Scientist: The target is a DRBM domain-containing protein from the fungus Armillaria, possibly just one domain of it, and the binder is a nanobody.

Target sequence: MPSNRGTVELNNYLQSKGMLASLSWIESISGPRYGPTWTCICKIDGQVRGIGTGAQKHVARDVAASQALNTLIERHQ

Starting nanobody: QVQLVESGGGSVQAGGSLRLSCAASGRTSNVRFWAWFRQAPGKERENVAVIIVPNGSTYYAESVKGRFTISRDNAKNTVYLQMNSLKPEDTAVYYCAAFVPLSDDDDGGVLHTYWGQGTQVTVSS

Backbone model:
């Protein structure tokens, strides 16, 4: 099951592989200030690996991170 | 300001194809990348595909890889989503998105997202 703390798990995975420095983020916001939508894009080695949305930035980051982690794990299997 | 208008949605039988279009207008020269998202009833909006402006690199959600293709026509200022081998699980409202710097300078790296109003895709089994 994907973790609700996807950013933590992605960081741990990348650190265990010596790849933490390859991680970077693009953040974007839309909608009204009292109810914004955040979009966060997880890039690894300059490549988009996950994209998440959420009402709070950390939610959007966690979604993106979980997607990226799943992609990395599946590629190594 | 960027305005996005999606079209090409409709109803189709499973296994069929649809081509969505996203006509962009306004200050589109600063768009860093374009994307398609979708939202099924009772589910969160999810990314489907991305195209990055400078080099045309693409990204696809695993659920659509090999079936969907995002492309861009610079002359028409239009982004497309070719959807093949459609499944009932693809039923959703599809949204075009453009990601643009918050200001004309490059001081933050935070972008603003412009969304279209969406186009319905319904896939019958």
């Amino acid at each position: 099951m994907p973790s609700n703390r996807g950013t933590v798990e992605l960081n741990n995975y990348l650190q265990s592989k010596g790849m933490l420095a390859s991680l970077s983020w693009i953040e974007s916001i839309s909608g009204p200030r009292y109810g914004p939508t955040w979009t966060c894009i997880c890039k690894i080695d300059g490549q988009v690996r996950g994209i998440g949305t959420g009402a709070q930035k950390h939610v959007a980051r966690d979604v993106a991170a979980s997607q990226a982690l799943n992609t990395l794990i599946e590629r190594h299997q | 300001q960027v305005q996005l208008v999606e079209s090409g949605g409709g109803s189709v039988q499973a296994g069929g194809s649809l081509r969505l279009s996203c006509a962009a207008s306004g200050r589109t020269s600063n768009v860093r990348f374009w994307a398609w998202f979708r939202q099924a009833p009772g589910k969160e909006r999810e990314n489907v595909a991305v195209i990055i402006v400078p080099n045309g690199s693409t990204y696809y959600a695993e659920s659509v890889k090999g079936r969907f293709t995002i492309s861009r026509d610079n002359a028409k200022n239009t982004v497309y989503l070719q959807m093949n081998s459609l499944k009932p699980e693809d039923t959703a409202v599809y949204y075009c998105a453009a990601f643009v710097p918050l200001s004309d300078d490059d001081d933050g790296g935070v972008l603003h997202t412009y969304w279209g109003q969406g186009t319905q895709v319904t896939v019958s089994s």

Which site are we looking at?

Colleague: Mostly strands, within target W25–S30, W38–K43 and Q47–T53, plus helical Q67 and E74. Numbering is sequential along each chain, including the nanobody. All structures and binding effects here come from evaluating modelled interfaces, not from measurement.

Scientist: Every swap is in the binder, and each variant is compared with the running best. What does Y59->Q in CDR2 do?

Colleague: It is computed to be unfavorable. An aromatic ring gives way to a flexible amide, but neither the start nor this variant has a reliable pose, so contacts can't say why.

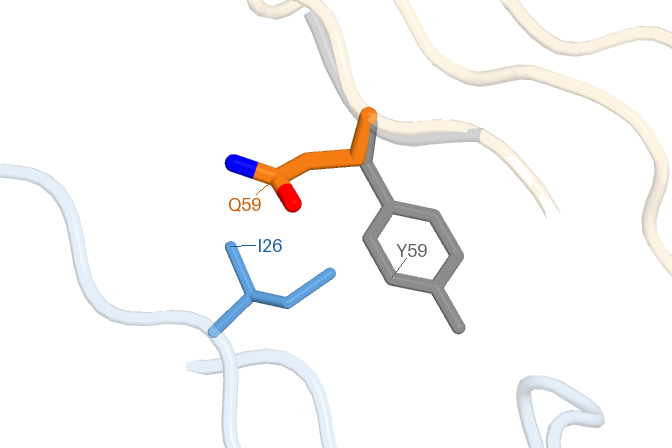
Y59->Q near target I26, with the old binder laid onto the new pose; close-ups show old side chains gray, new ones orange and target residues blue. In every panel, a dashed line is a polar contact in that particular model; only those that persist from model to model count as bonds in the text.

Scientist: And Y59->E/F99->Y/T113->V?

Colleague: Predicted affinity decreases. Position 59 gains a charge, while in CDR3 a hydroxyl appears at 99 and disappears at 113. The pose stays unsettled, leaving the cause open.

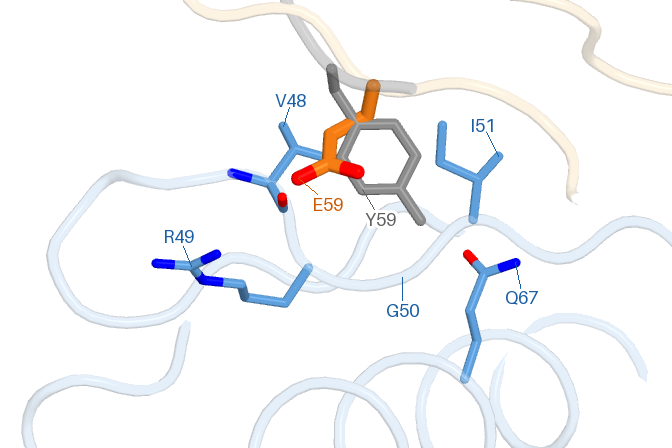
Y59->E with target V48–I51 and Q67.

Scientist: What about Y59->W/H112->A?

Colleague: That is expected to hurt. It enlarges the ring at 59 and removes the one at 112, again without dependable contacts to interpret.

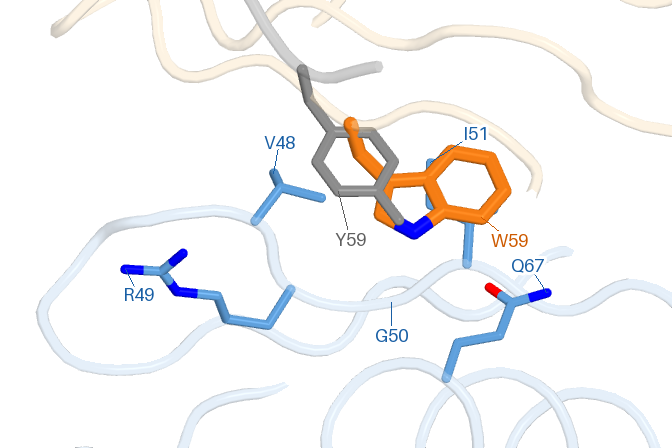
Y59->W with target V48–I51 and Q67.

Scientist: Y59->Q/V110->H/L111->I?

Colleague: It is less likely to bind, by the model. The pose is still uncertain, and the CDR3 swaps don't rescue glutamine at 59. The start remains the running best.

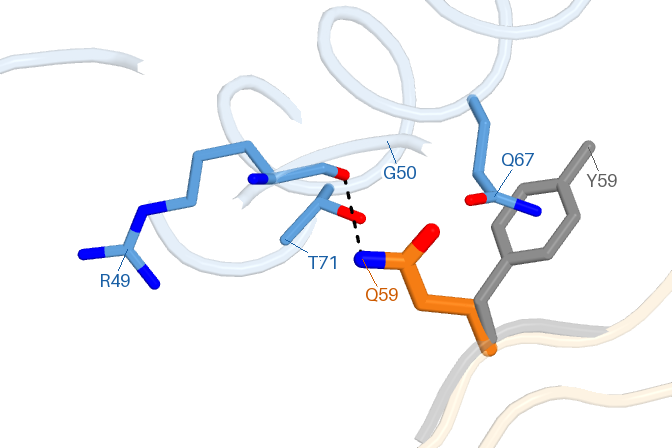
Y59->Q near target R49, G50, Q67 and T71, with the old binder laid onto the new pose.

Scientist: What does H112->Y do alone?

Colleague: Predicted affinity increases, and this becomes the running best. A confident pose appears, with CDR3 along a target strand. Y112 rests against target I29 and S30, and its backbone hydrogen-bonds to S28. The larger ring may help seat the loop, whose L111 and T113 pair with the strand's backbone.

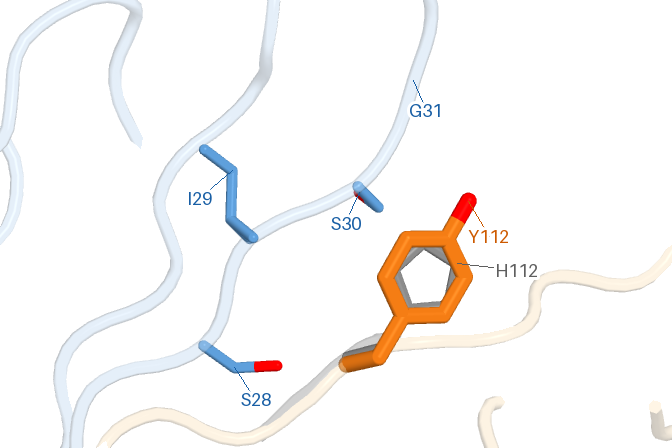
H112->Y with target S28–G31.

Scientist: From there, V110->S/T113->Y?

Colleague: That is predicted to destabilize the complex greatly. Beforehand, V110 lies against target S28, while T113 hydrogen-bonds to S28 and pairs backbones with I29. Afterward, no pose is convincing. Tyrosine may be too bulky there, though losing valine's packing could also matter.

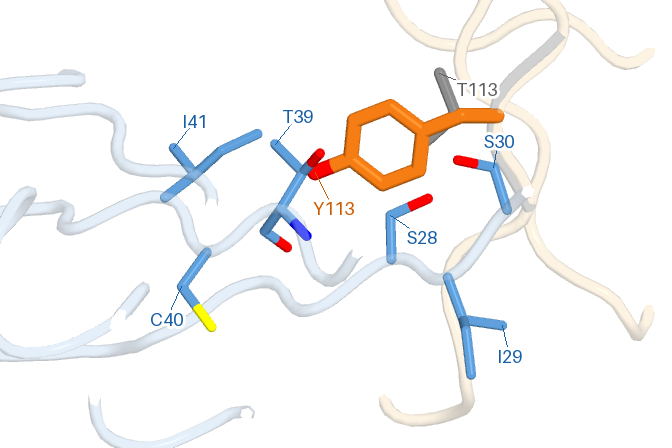
T113->Y near target S28–S30 and T39–I41, with the variant laid onto the earlier pose.

Scientist: G109->H/Y112->W/T113->N?

Colleague: Predicted affinity decreases sharply, and the pose becomes uncertain. G109 only grazes target E27, but Y112 and T113 hold the S28–S30 stretch. Larger side chains at all these positions may disturb the loop's fit.

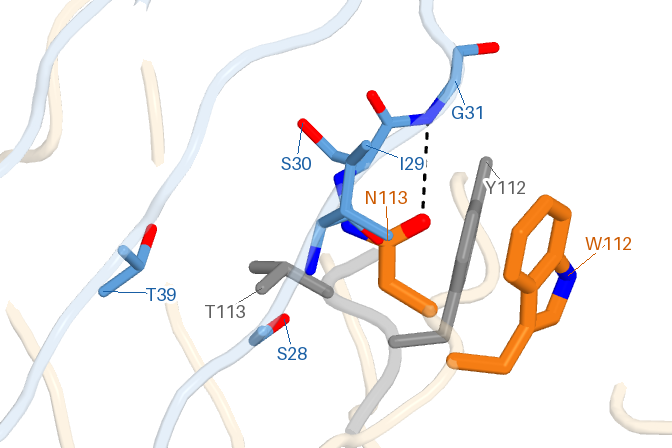
T113->N and Y112->W with target S28–G31 and T39.

Scientist: How about I52->L/L111->F/Y112->T?

Colleague: The combination is computed to be unfavorable, with no reliable pose. I52 in CDR2 merely brushes target V48, whereas L111 packs against I26 and S28 and pairs backbones with E27 and I29. Changing that leucine and the ring beside it seems the likelier cause.

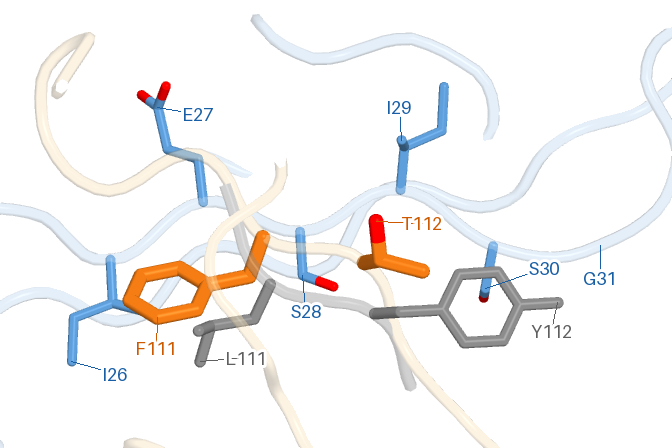
L111->F and Y112->T with target I26–G31.

Scientist: Y59->P/F99->L/Y112->P?

Colleague: It is far less likely to bind, by the model, and its placement is unclear. The swaps remove rings that touch the target: Y59 at V48, F99 at S28 and T39, and Y112 at I29 and S30. Proline also lacks a backbone NH and fits strands poorly, which may add to the cost.

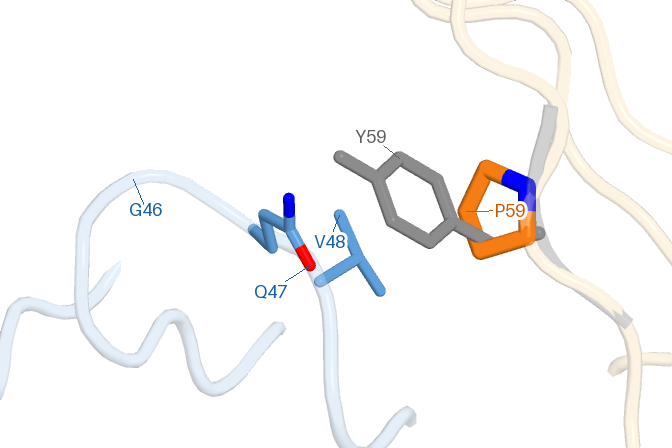
Y59->P near target G46–V48, with the variant laid onto the earlier pose.

Scientist: What happens with L111->A/T113->S?

Colleague: Together they are expected to hurt, and the pose is no longer dependable. Alanine gives up the leucine bulk against target I26 and S28; serine keeps a hydroxyl but drops threonine's methyl. Both could still make backbone bonds, so side-chain shape probably supports the pairing.

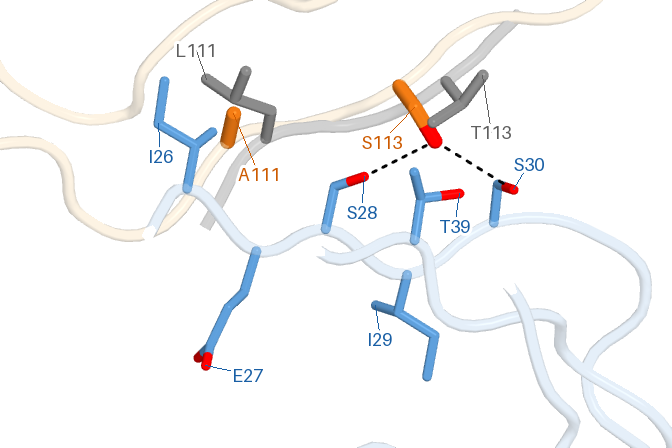
L111->A and T113->S with target I26–S30 and T39.

Scientist: I52->E/G109->N?

Colleague: Predicted affinity increases greatly, giving a new running best. Where I52 skims target V48, E52 forms a salt bridge with K43. N109 turns glycine's glancing contact with E27 into a backbone hydrogen bond. Elsewhere, binder F37 gains packing against target T53, and Y59 bonds to the backbone of R49. Charge pairing and longer strand pairing plausibly both contribute, but neither swap is tested alone.

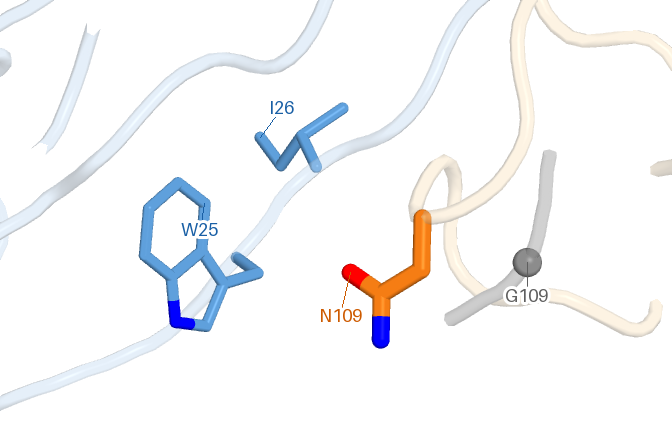
G109->N with target W25 and I26.

Scientist: On that background, F33->Y/V110->L/Y112->R?

Colleague: This is predicted to stabilize the complex and becomes the running best. In CDR1, Y33 keeps phenylalanine's packing on target I26 and I41, loses V48, and adds a hydrogen bond to K43, as its hydroxyl allows. L110 settles against E27, which valine hardly reaches. R112 only brushes S28 and I29, so the gains elsewhere may outweigh losing the ring's packing.

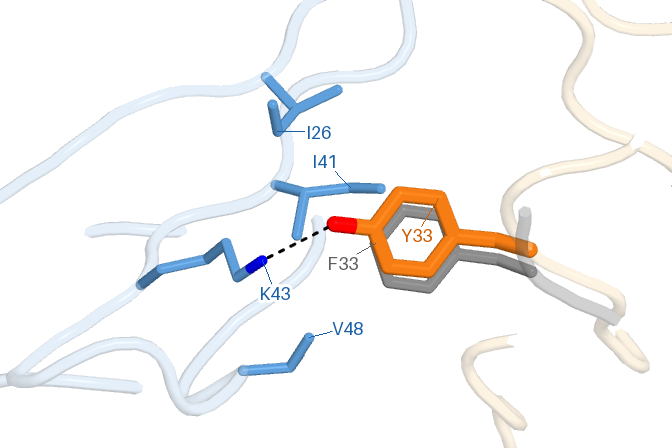
F33->Y with target I26, I41, K43 and V48.

Scientist: S57->T/N109->A/R112->N?

Colleague: Predicted affinity decreases. Position 57 still grazes target Q47, 112 still grazes S28 and I29, and A109 keeps the backbone bond to E27, so that bond doesn't require asparagine. Binder Y33 loses its packing on target I26, which may contribute, but the contacts don't identify a responsible swap.

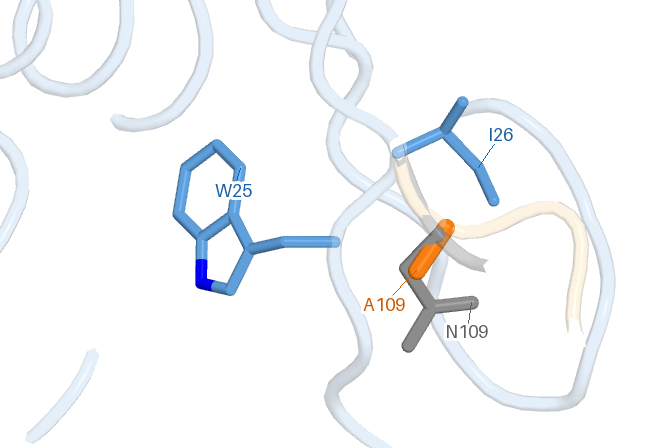
N109->A with target W25 and I26.

Scientist: N55->D/V100->A?

Colleague: Predicted affinity is about unchanged, so the running best stays. Neither position, in CDR2 or CDR3, holds a steady target contact before or after. Binder Y59 loses its packing on target I51 without an evident cost.

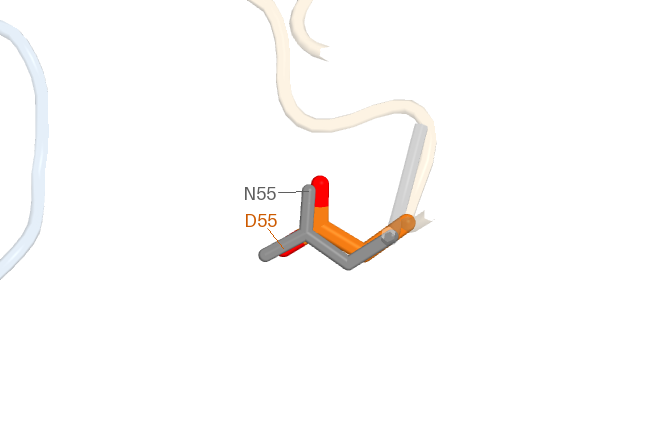
N55->D, with no target residue close enough to draw.

Scientist: And W34->L?

Colleague: It is computed to be roughly neutral and isn't carried forward. Neither side chain at this CDR1 position consistently touches the target, which probably explains the tolerance.

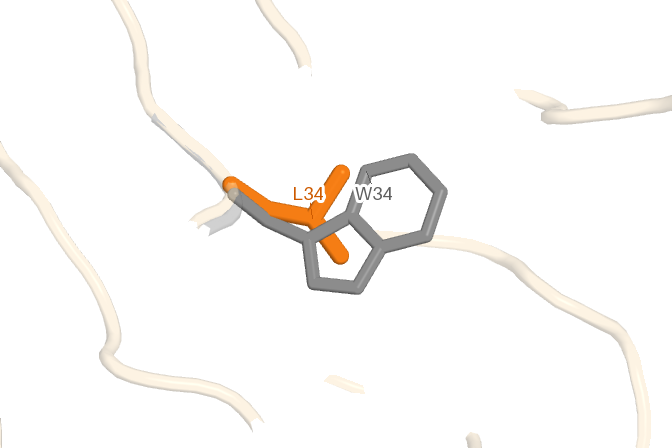
W34->L, with no target residue close enough to draw.

Scientist: L110->D/L111->N/T113->Q?

Colleague: That is expected to hurt badly. D110 loses contact with target E27, possibly through like-charge repulsion. N111 gives up leucine's packing and backbone pairing, only skimming I29–G31. Binder N109 loses its bond to E27, R45 its bond to T53, and F99 its packing on S28. Q113 does touch I29 and S30 and bond to T39 and the backbones of S28 and T37, and binder P101 gains I26. These new contacts apparently can't replace the strand pairing.

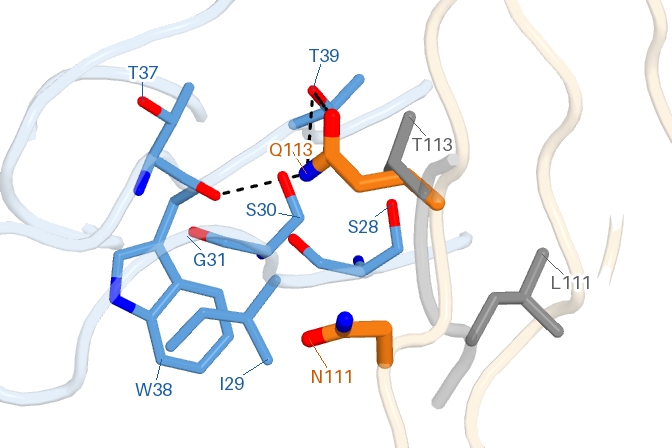
T113->Q and L111->N with target S28–G31 and T37–T39.

Scientist: Y59->D/N109->S/T113->I?

Colleague: It is computed to be strongly unfavorable, with no trustworthy pose. In the running best, Y59 covers target V48–I51 and bonds to Q67 and the R49 backbone, a span too long for aspartate. Isoleucine lacks the hydroxyl T113 offers S28, and N109's bond to E27 can no longer be confirmed. The swaps' shares can't be separated.

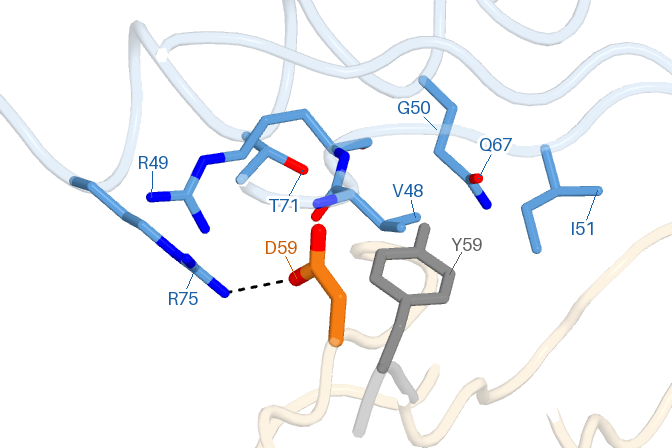
Y59->D with target V48–I51, Q67, T71 and R75.

Scientist: Which design comes out best overall?

Colleague: The one carrying F33->Y/I52->E/G109->N/V110->L/H112->R. It has a confident modelled interface and is far more likely to bind than the start, by the model.

Final nanobody: QVQLVESGGGSVQAGGSLRLSCAASGRTSNVRYWAWFRQAPGKERENVAVIEVPNGSTYYAESVKGRFTISRDNAKNTVYLQMNSLKPEDTAVYYCAAFVPLSDDDDGNLLRTYWGQGTQVTVSS

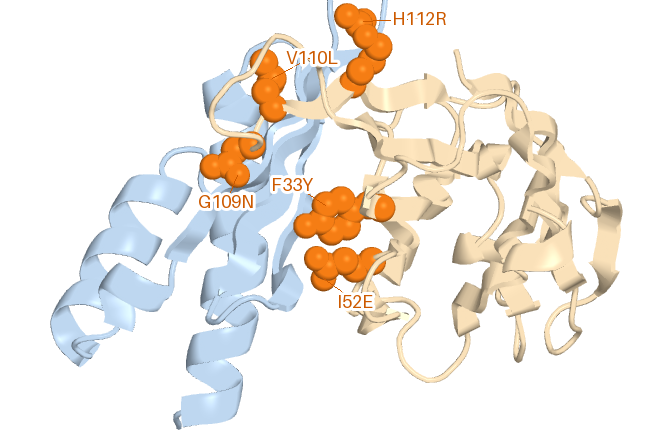
The whole final complex, with the target pale blue, the binder pale orange and side chains that differ from the start as orange spheres.

Scientist: So what does this target want from a binder?

Colleague: The predictions favor a CDR3 that pairs its backbone with target E27–I29 through binder 109, 111 and 113, with leucines at 110 and 111 for packing and a small, hydroxyl-bearing threonine at 113. Tyrosine at 112 helps the pose emerge, though the final design does without it.

They also favor an acid at binder 52 and a tyrosine at 33 to meet target K43, plus Y59 across V48–I51 and F99 against S28 and T39. Binder F37, N47 and V50 pack around target I51, while framework R45 and W115 bond to T53 and S30. Binder E62 sits near target E74, an untested like-charge pairing.

The changes to avoid are replacing Y59, L111 or T113, and probably putting an acid beside target E27. Every variant doing so is predicted to bind less well, although only Y59->Q is tested alone.